# A nanobody interface on a Crocinitomicaceae CoA-binding protein

Target, a CoA-binding protein from a Crocinitomicaceae bacterium (possibly a single domain): MNLAKKNTVLVLGASPNFNRYSYRAVTELNQQNYDVTAVGRRNGDINGIKIHQTIPTAQYDIITVYLNVQNQRLYEQKLIQLKPKRIILNPGAENPSFEKLAHKNGIEVIVACSLVMLSLRNFELKL

Starting nanobody (VHH): QVQLVESGGGLVQAGGSLRLSCAASGRLRDFMLIGWFRQAQGKEREFVATIVTFDDSTYYTNSVKGRFTISRDDATNTVYLQMNSLKPEDTAIYYCAASITFSRLGYSRESYYNYWGQGTQVTVSS

Folding the sequences together gives this model.
């Protein structure tokens, strides 16, 4: 009943293709007992975790992004509205203008490889 | 285990040059930032320079711009600080530091770096 809630993580740009880094990120987050939500363009699941095509209404502590800048534009205002503690832009998703916008709204944005952070058990580094 | 090992420090006359090296363990490519801080006797540690590993962008504190150049060699997992036109006020212990994250707002803050070398002394005599 009073157990501390595990951090809730949204993987934005999730894919059912096991060759994609976002697939591996969902899998590893789940294996490390994060409360993971996967959102992507294609239907499917990742080891029992459903891929949603729109972001479910919920509180997310961390959002990790696997979208290029162009596809990020569709989500930038929603990401600000969600007000996570941190947004991680994985390599290839770097977005300096969004980083400035998010910071003005009190949201930390970092560039990092989520899989590296997870492998080092530092996914929540200085959160 | 991540390890950073600095080398290349020493004694040099004002106007001279030194090249510092920072060799990282086999996980260097996992870092987003590798850079240098320095600490003079009795002072707080301060940012000097950093390089962003995914695009080679560089950032410098104002007092070293035009004199110091940071670079890296991916083949050897080594970051270099070429220090030219050295001044007595450059005298300090120089520390290599790294972060697995990059933020354009945090790259100069000591607290943003989570891996540190042991330091190498640079002494510039007048």
């Amino acid at each position: 009943m009073n157990l501390a809630k595990k951090n809730t993580v949204l993987v934005l740009g999730a894919s059912p293709n096991f060759n994609r880094y976002s697939y591996r990120a969902v899998t590893e987050l789940n294996q490390q007992n994060y409360d993971v939500t996967a959102v992507g363009r294609r239907n499917g699941d990742i080891n029992g975790i459903k891929i949603h095509q729109t972001i479910p209404t919920a509180q997310y502590d961390i959002i990790t992004v696997y979208l290029n800048v162009q596809n990020q534009r569709l989500y930038e205002q929603k990401l600000i509205q969600l007000k996570p503690k941190r947004i991680i832009l994985n390599p290839g998703a770097e977005n300096p203008s969004f980083e400035k916008l998010a910071h003005k709204n009190g949201i930390e944005v970092i560039v990092a490889c989520s899989l590296v952070m997870l492998s080092l058990r530092n996914f929540e580094l200085k959160l | 285990q991540v390890q950073l090992v600095e080398s290349g420090g020493g004694l040099v006359q004002a106007g001279g040059s030194l090249r510092l090296s920072c060799a990282a363990s086999g996980r260097l490519r996992d870092f987003m930032l590798i850079g240098w801080f320095r600490q003079a006797q009795g002072k707080e540690r301060e940012f000097v320079a950093t390089i962003v590993t995914f695009d080679d962008s560089t950032y410098y504190t104002n007092s070293v711009k035009g004199r110091f150049t940071i670079s890296r060699d991916d083949a050897t997992n080594t970051v270099y600080l070429q220090m030219n036109s050295l001044k007595p006020e450059d005298t300090a212990i120089y520390y290599c530091a790294a972060s697995i994250t990059f933020s354009r707002l945090g790259y100069s803050r000591e607290s943003y770096y989570n891996y540190w070398g042991q330091g190498t002394q640079v002494t510039v005599s007048s």

Residues are numbered sequentially along each chain, without an antibody numbering scheme. All structures and binding outcomes here came from computational prediction, not measurement.

## The site

The site centred on a target strand, Val109 to Ala112. It was flanked by a helical stretch bearing Pro96, Glu99, Lys100 and His103, and by a hydrophobic patch of Val116, Met117, Leu120 and Leu125. The nanobody's CDR3 lay across all three, with CDR1 and CDR2 adding contacts. Each variant carried one mutation made on the best design so far and was compared with that design.

## CDR3 and neighbouring CDR2

Arg104Ser, in CDR3, left predicted binding about the same and was not kept. Arginine had rested against target Pro96 and formed a salt bridge with Glu99. Serine gave up both but hydrogen-bonded to Glu99, including through the backbone, which probably compensated.

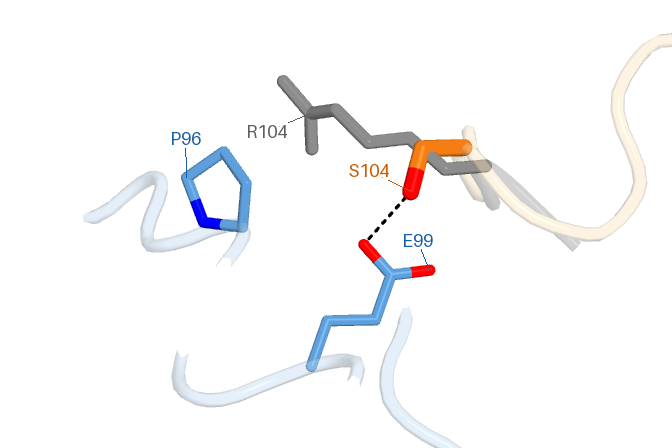
Arg104Ser beside target Pro96 and Glu99, with the old side chain in gray, the new one in orange and target residues in blue. The close-ups each come from a single predicted structure, whose polar contacts are dashed; the text counts only contacts that most of the models share.

Val52Ala, in CDR2, gave a better predicted binder and became the best design so far. Neither side chain touched the target consistently, but binder Met32 gained a contact with target Pro91. The smaller residue may have let the neighbouring loops settle differently.

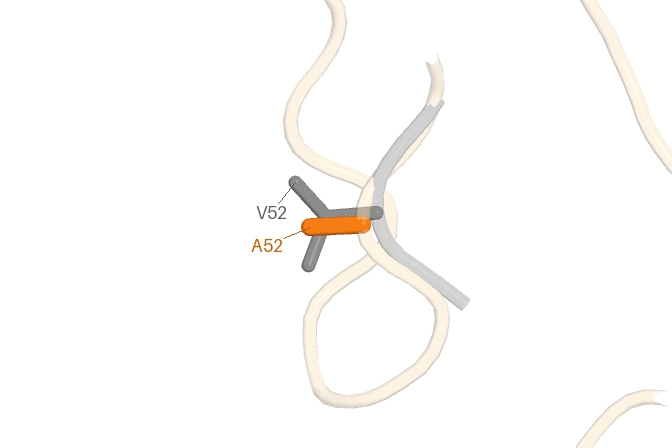
Val52Ala, with no target residue near enough to be drawn.

Ile100Trp, in CDR3, was far inferior by the score and was dropped. Isoleucine had fitted against target Met117, Leu120 and Leu125, whereas the variant could not be placed reliably on the target. The rigid indole was probably too bulky for that fit.

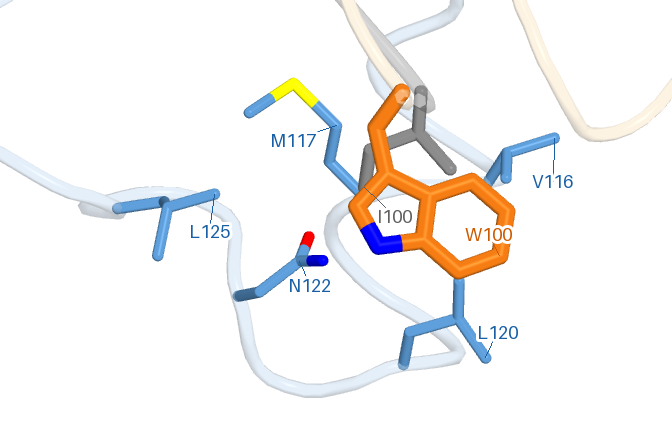
Ile100Trp with target Val116, Met117, Leu120 and Leu125.

Ser103Tyr, also in CDR3, was superior by the score and was carried forward alongside Ala52. Serine had only grazed target Val109 and Ile110. Tyrosine hydrogen-bonded to the target's His103, so its longer reach apparently put an underused position to work.

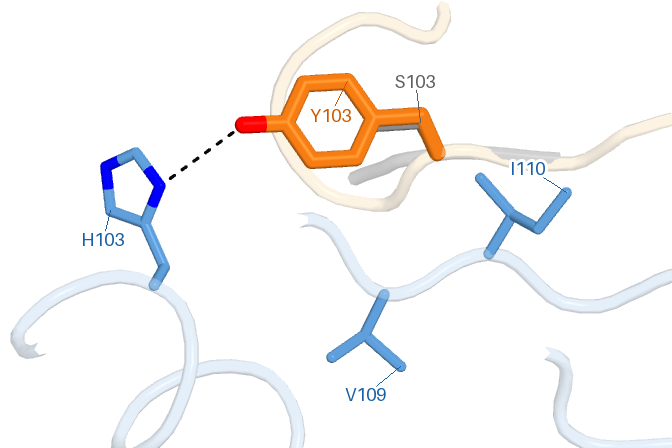
Ser103Tyr with target His103, Val109 and Ile110.

## Around target Val111 and Glu99

Met32Ile, in CDR1, made a poorer predicted binder and was rejected. Methionine had by then been touching target Pro91, Val111 and Ala112, and isoleucine kept only the last two. The shorter, branched side chain seemingly could not reach the proline.

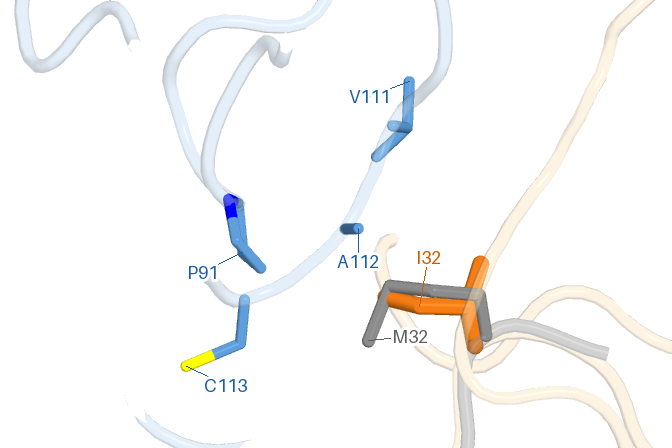
Met32Ile with target Pro91, Val111 and Ala112.

Phe102Leu, in CDR3, produced a much poorer predicted binder and was discarded. Phenylalanine had lain against target Val111 while their backbones shared a hydrogen bond. With leucine, no dependable binding arrangement emerged, suggesting that hydrophobicity alone was insufficient.

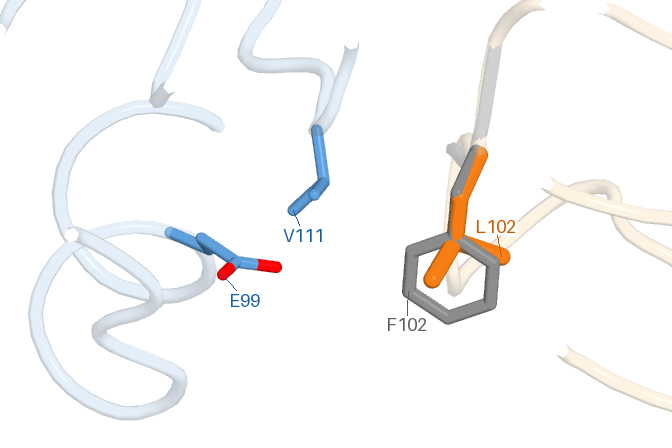
Phe102Leu with target Glu99 and Val111.

Phe102Gln was likewise far inferior by the score, gave no trustworthy model of the complex and was not kept. Glutamine and leucine could both in principle make the backbone bond to target Val111, so the flat aromatic ring was probably needed to hold the loop against the strand.

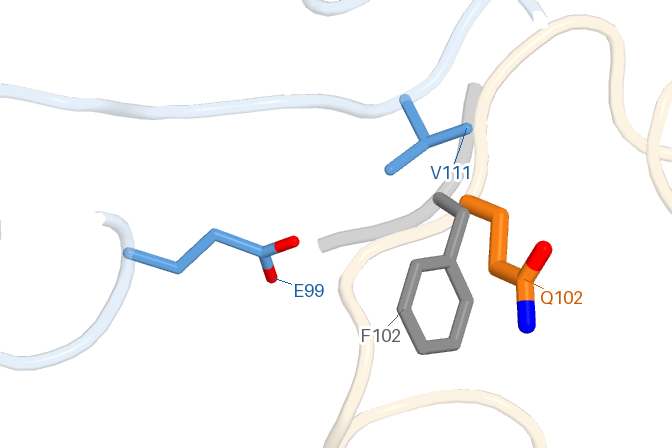
Phe102Gln with target Glu99 and Val111.

Arg104Pro yielded a far poorer predicted binder and was set aside. Arginine's contacts with target Pro96 and Glu99 gave way to an uncertain placement of the whole nanobody. Since serine had been tolerated, losing the charge seemed an insufficient explanation. Proline lacks a backbone NH and a polar side chain, and may also have distorted CDR3.

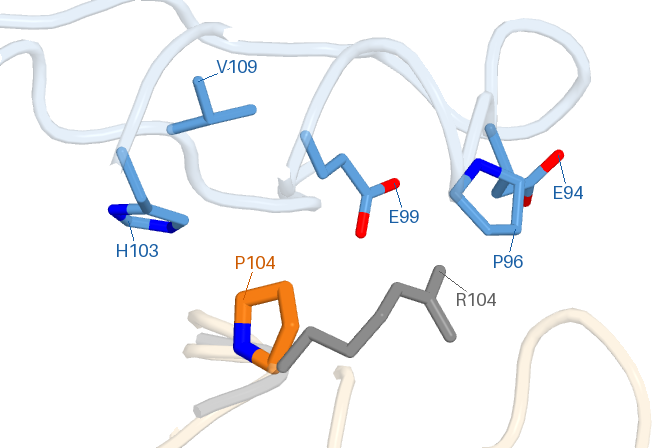
Arg104Pro with target Pro96, Glu99 and His103.

## The hydrophobic patch and adjoining strand

Ile100Trp, repeated with binder Tyr103 now present, was inferior by the score, though less severely than before, and was again dropped. Tryptophan lay against target Val116 and Leu120 but lost Met117 and Leu125. This supported the inference that it was too large to sit where isoleucine had.

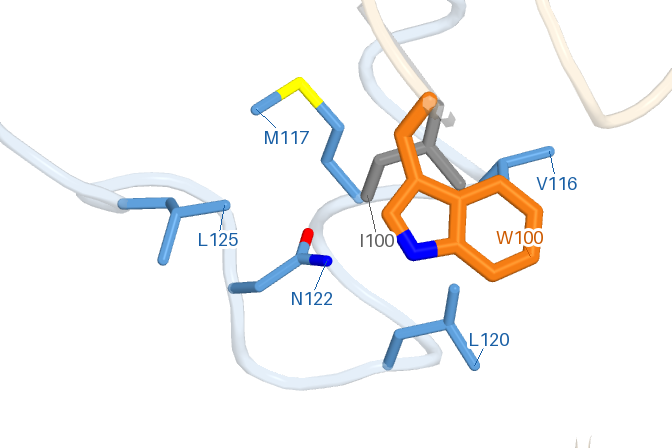
Ile100Trp in the Tyr103 design, with target Val116, Met117, Leu120 and Leu125.

Thr101Val, in CDR3, made no clear difference to the score and was not adopted. The similarly shaped valine kept threonine's contacts with target Ile110, Ala112 and Met117, so the hydroxyl appeared dispensable. Meanwhile, binder Tyr103 traded its hydrogen bond to target His103 for packing against Glu108 and Ile110.

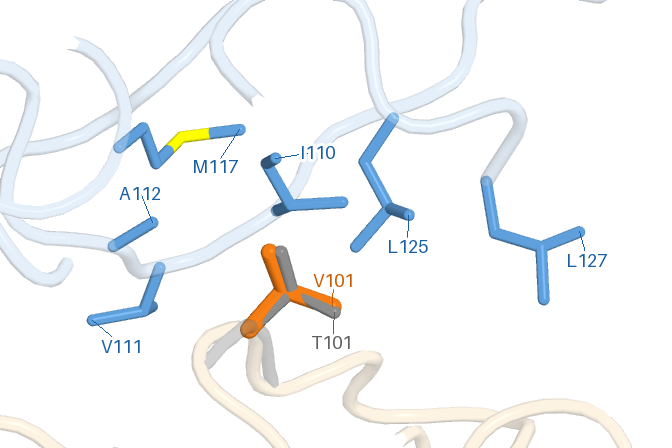
Thr101Val with target Ile110, Ala112 and Met117.

Phe54Trp, in CDR2, resulted in a much poorer predicted binder and was rejected. Tryptophan preserved phenylalanine's packing against target Glu94 and Val111 and added a hydrogen bond to Glu94, while binder Tyr103 gained contact with target Ile110. These contacts did not explain the loss.

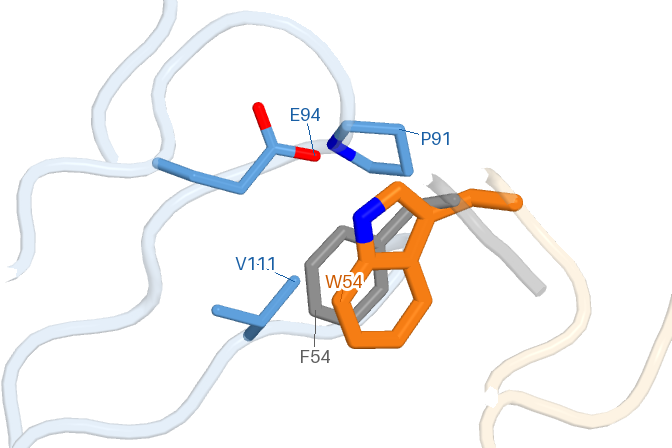
Phe54Trp with target Pro91, Glu94 and Val111.

Met32Tyr scored as far inferior and was discarded. Where methionine had spanned target Pro91, Val111 and Ala112, the tyrosine variant found no convincing way to dock. Together with the isoleucine result, this suggested a space suited to a slender, flexible chain.

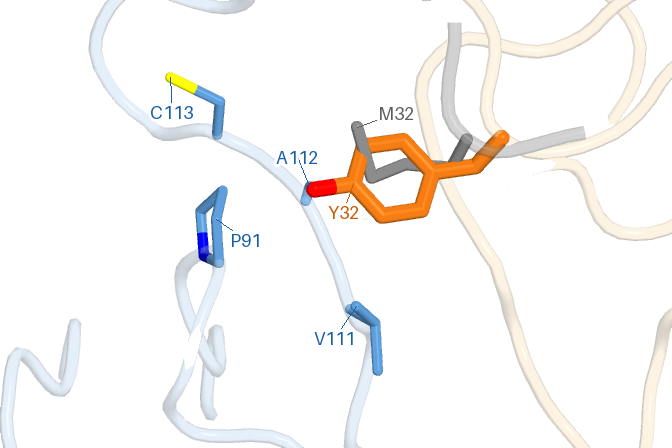
Met32Tyr with target Pro91, Val111 and Ala112.

## The flanking helices

Arg104Ala was a poorer predicted binder and was not retained. Alanine lost target Pro96 and Glu99 and made no lasting contact of its own. Binder Ile100 also lost target Leu125, and binder Leu105 lost target His103. Binder Tyr103 exchanged its hydrogen bond for packing against target His103, Ile110 and Leu127. Serine had been tested on an earlier design, but the contrast suggested that a polar link to Glu99 helped position the loop.

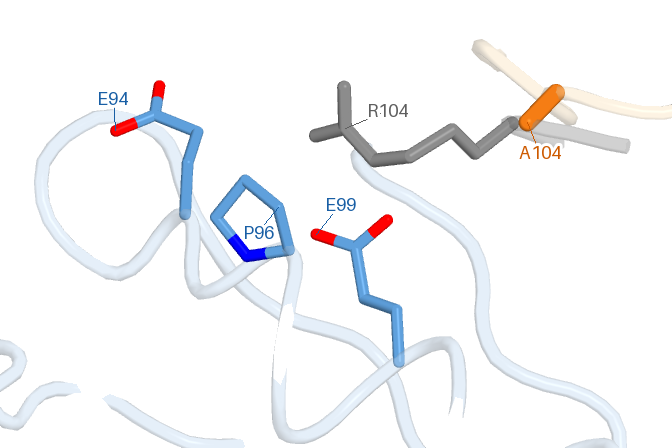
Arg104Ala with target Glu94, Pro96 and Glu99.

Asp30Gly, in CDR1, left the score essentially level, and aspartate stayed. It had leaned on target Val116, which glycine scarcely reached. A charged side chain against a hydrophobic one had probably contributed little.

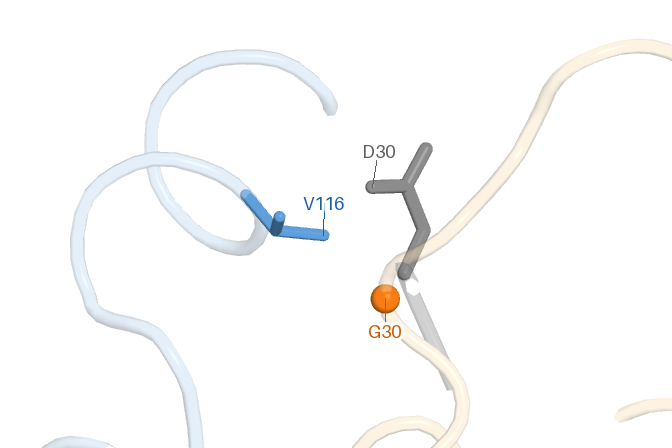
Asp30Gly with target Val116.

Leu105Phe, in CDR3, proved a better predicted binder and became the best design so far. Leucine had touched only target His103, while phenylalanine covered Lys100 as well, plausibly because a broad ring suits both histidine and lysine's hydrocarbon stem. Binder Tyr103 also gained packing against target Glu108 and Ile110, this time keeping its hydrogen bond.

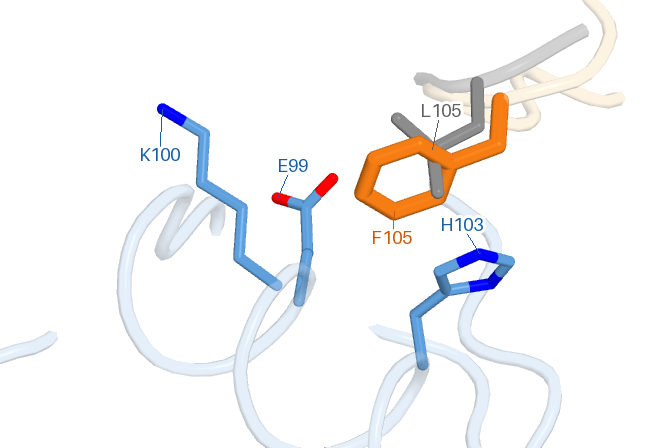
Leu105Phe with target Glu99, Lys100 and His103.

## The resulting complex

The best design overall combined Val52Ala, Ser103Tyr and Leu105Phe. It was a far better predicted binder than the starting nanobody, and its interface was modelled with confidence.

Final sequence: QVQLVESGGGLVQAGGSLRLSCAASGRLRDFMLIGWFRQAQGKEREFVATIATFDDSTYYTNSVKGRFTISRDDATNTVYLQMNSLKPEDTAIYYCAASITFYRFGYSRESYYNYWGQGTQVTVSS

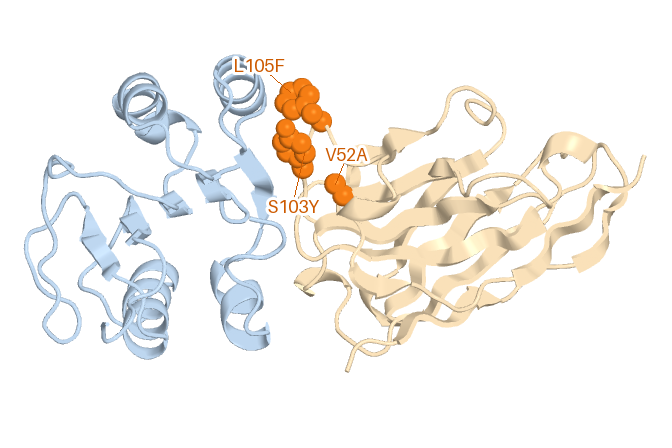
The whole final complex, with the target in pale blue, the binder in pale orange and the side chains that differ from the start as orange spheres.

## What this target wants from a binder

The predictions favored an interface carried mainly by binder residues 100 to 105. Position 100 suited a compact aliphatic side chain, isoleucine, against target Met117, Leu120 and Leu125. Position 101 accepted either threonine or valine, and Phe102 supplied an aromatic ring and a backbone hydrogen bond at target Val111. Tyrosine at 103 and phenylalanine at 105 extended coverage around the target's His103. Between them, position 104 favored a polar partner for target Glu99, either arginine or, in the starting design, serine.

Outside CDR3, the models preferred flexible methionine at binder position 32, phenylalanine at 54 and a small residue at 52, while Asp30 mattered little. They argued against tryptophan at 54 or 100, isoleucine or tyrosine at 32, leucine or glutamine at 102, and proline or alanine at 104. Larger aromatic side chains improved predicted binding beside the target's His103, but reduced it where they were tried against Val111 and the hydrophobic patch.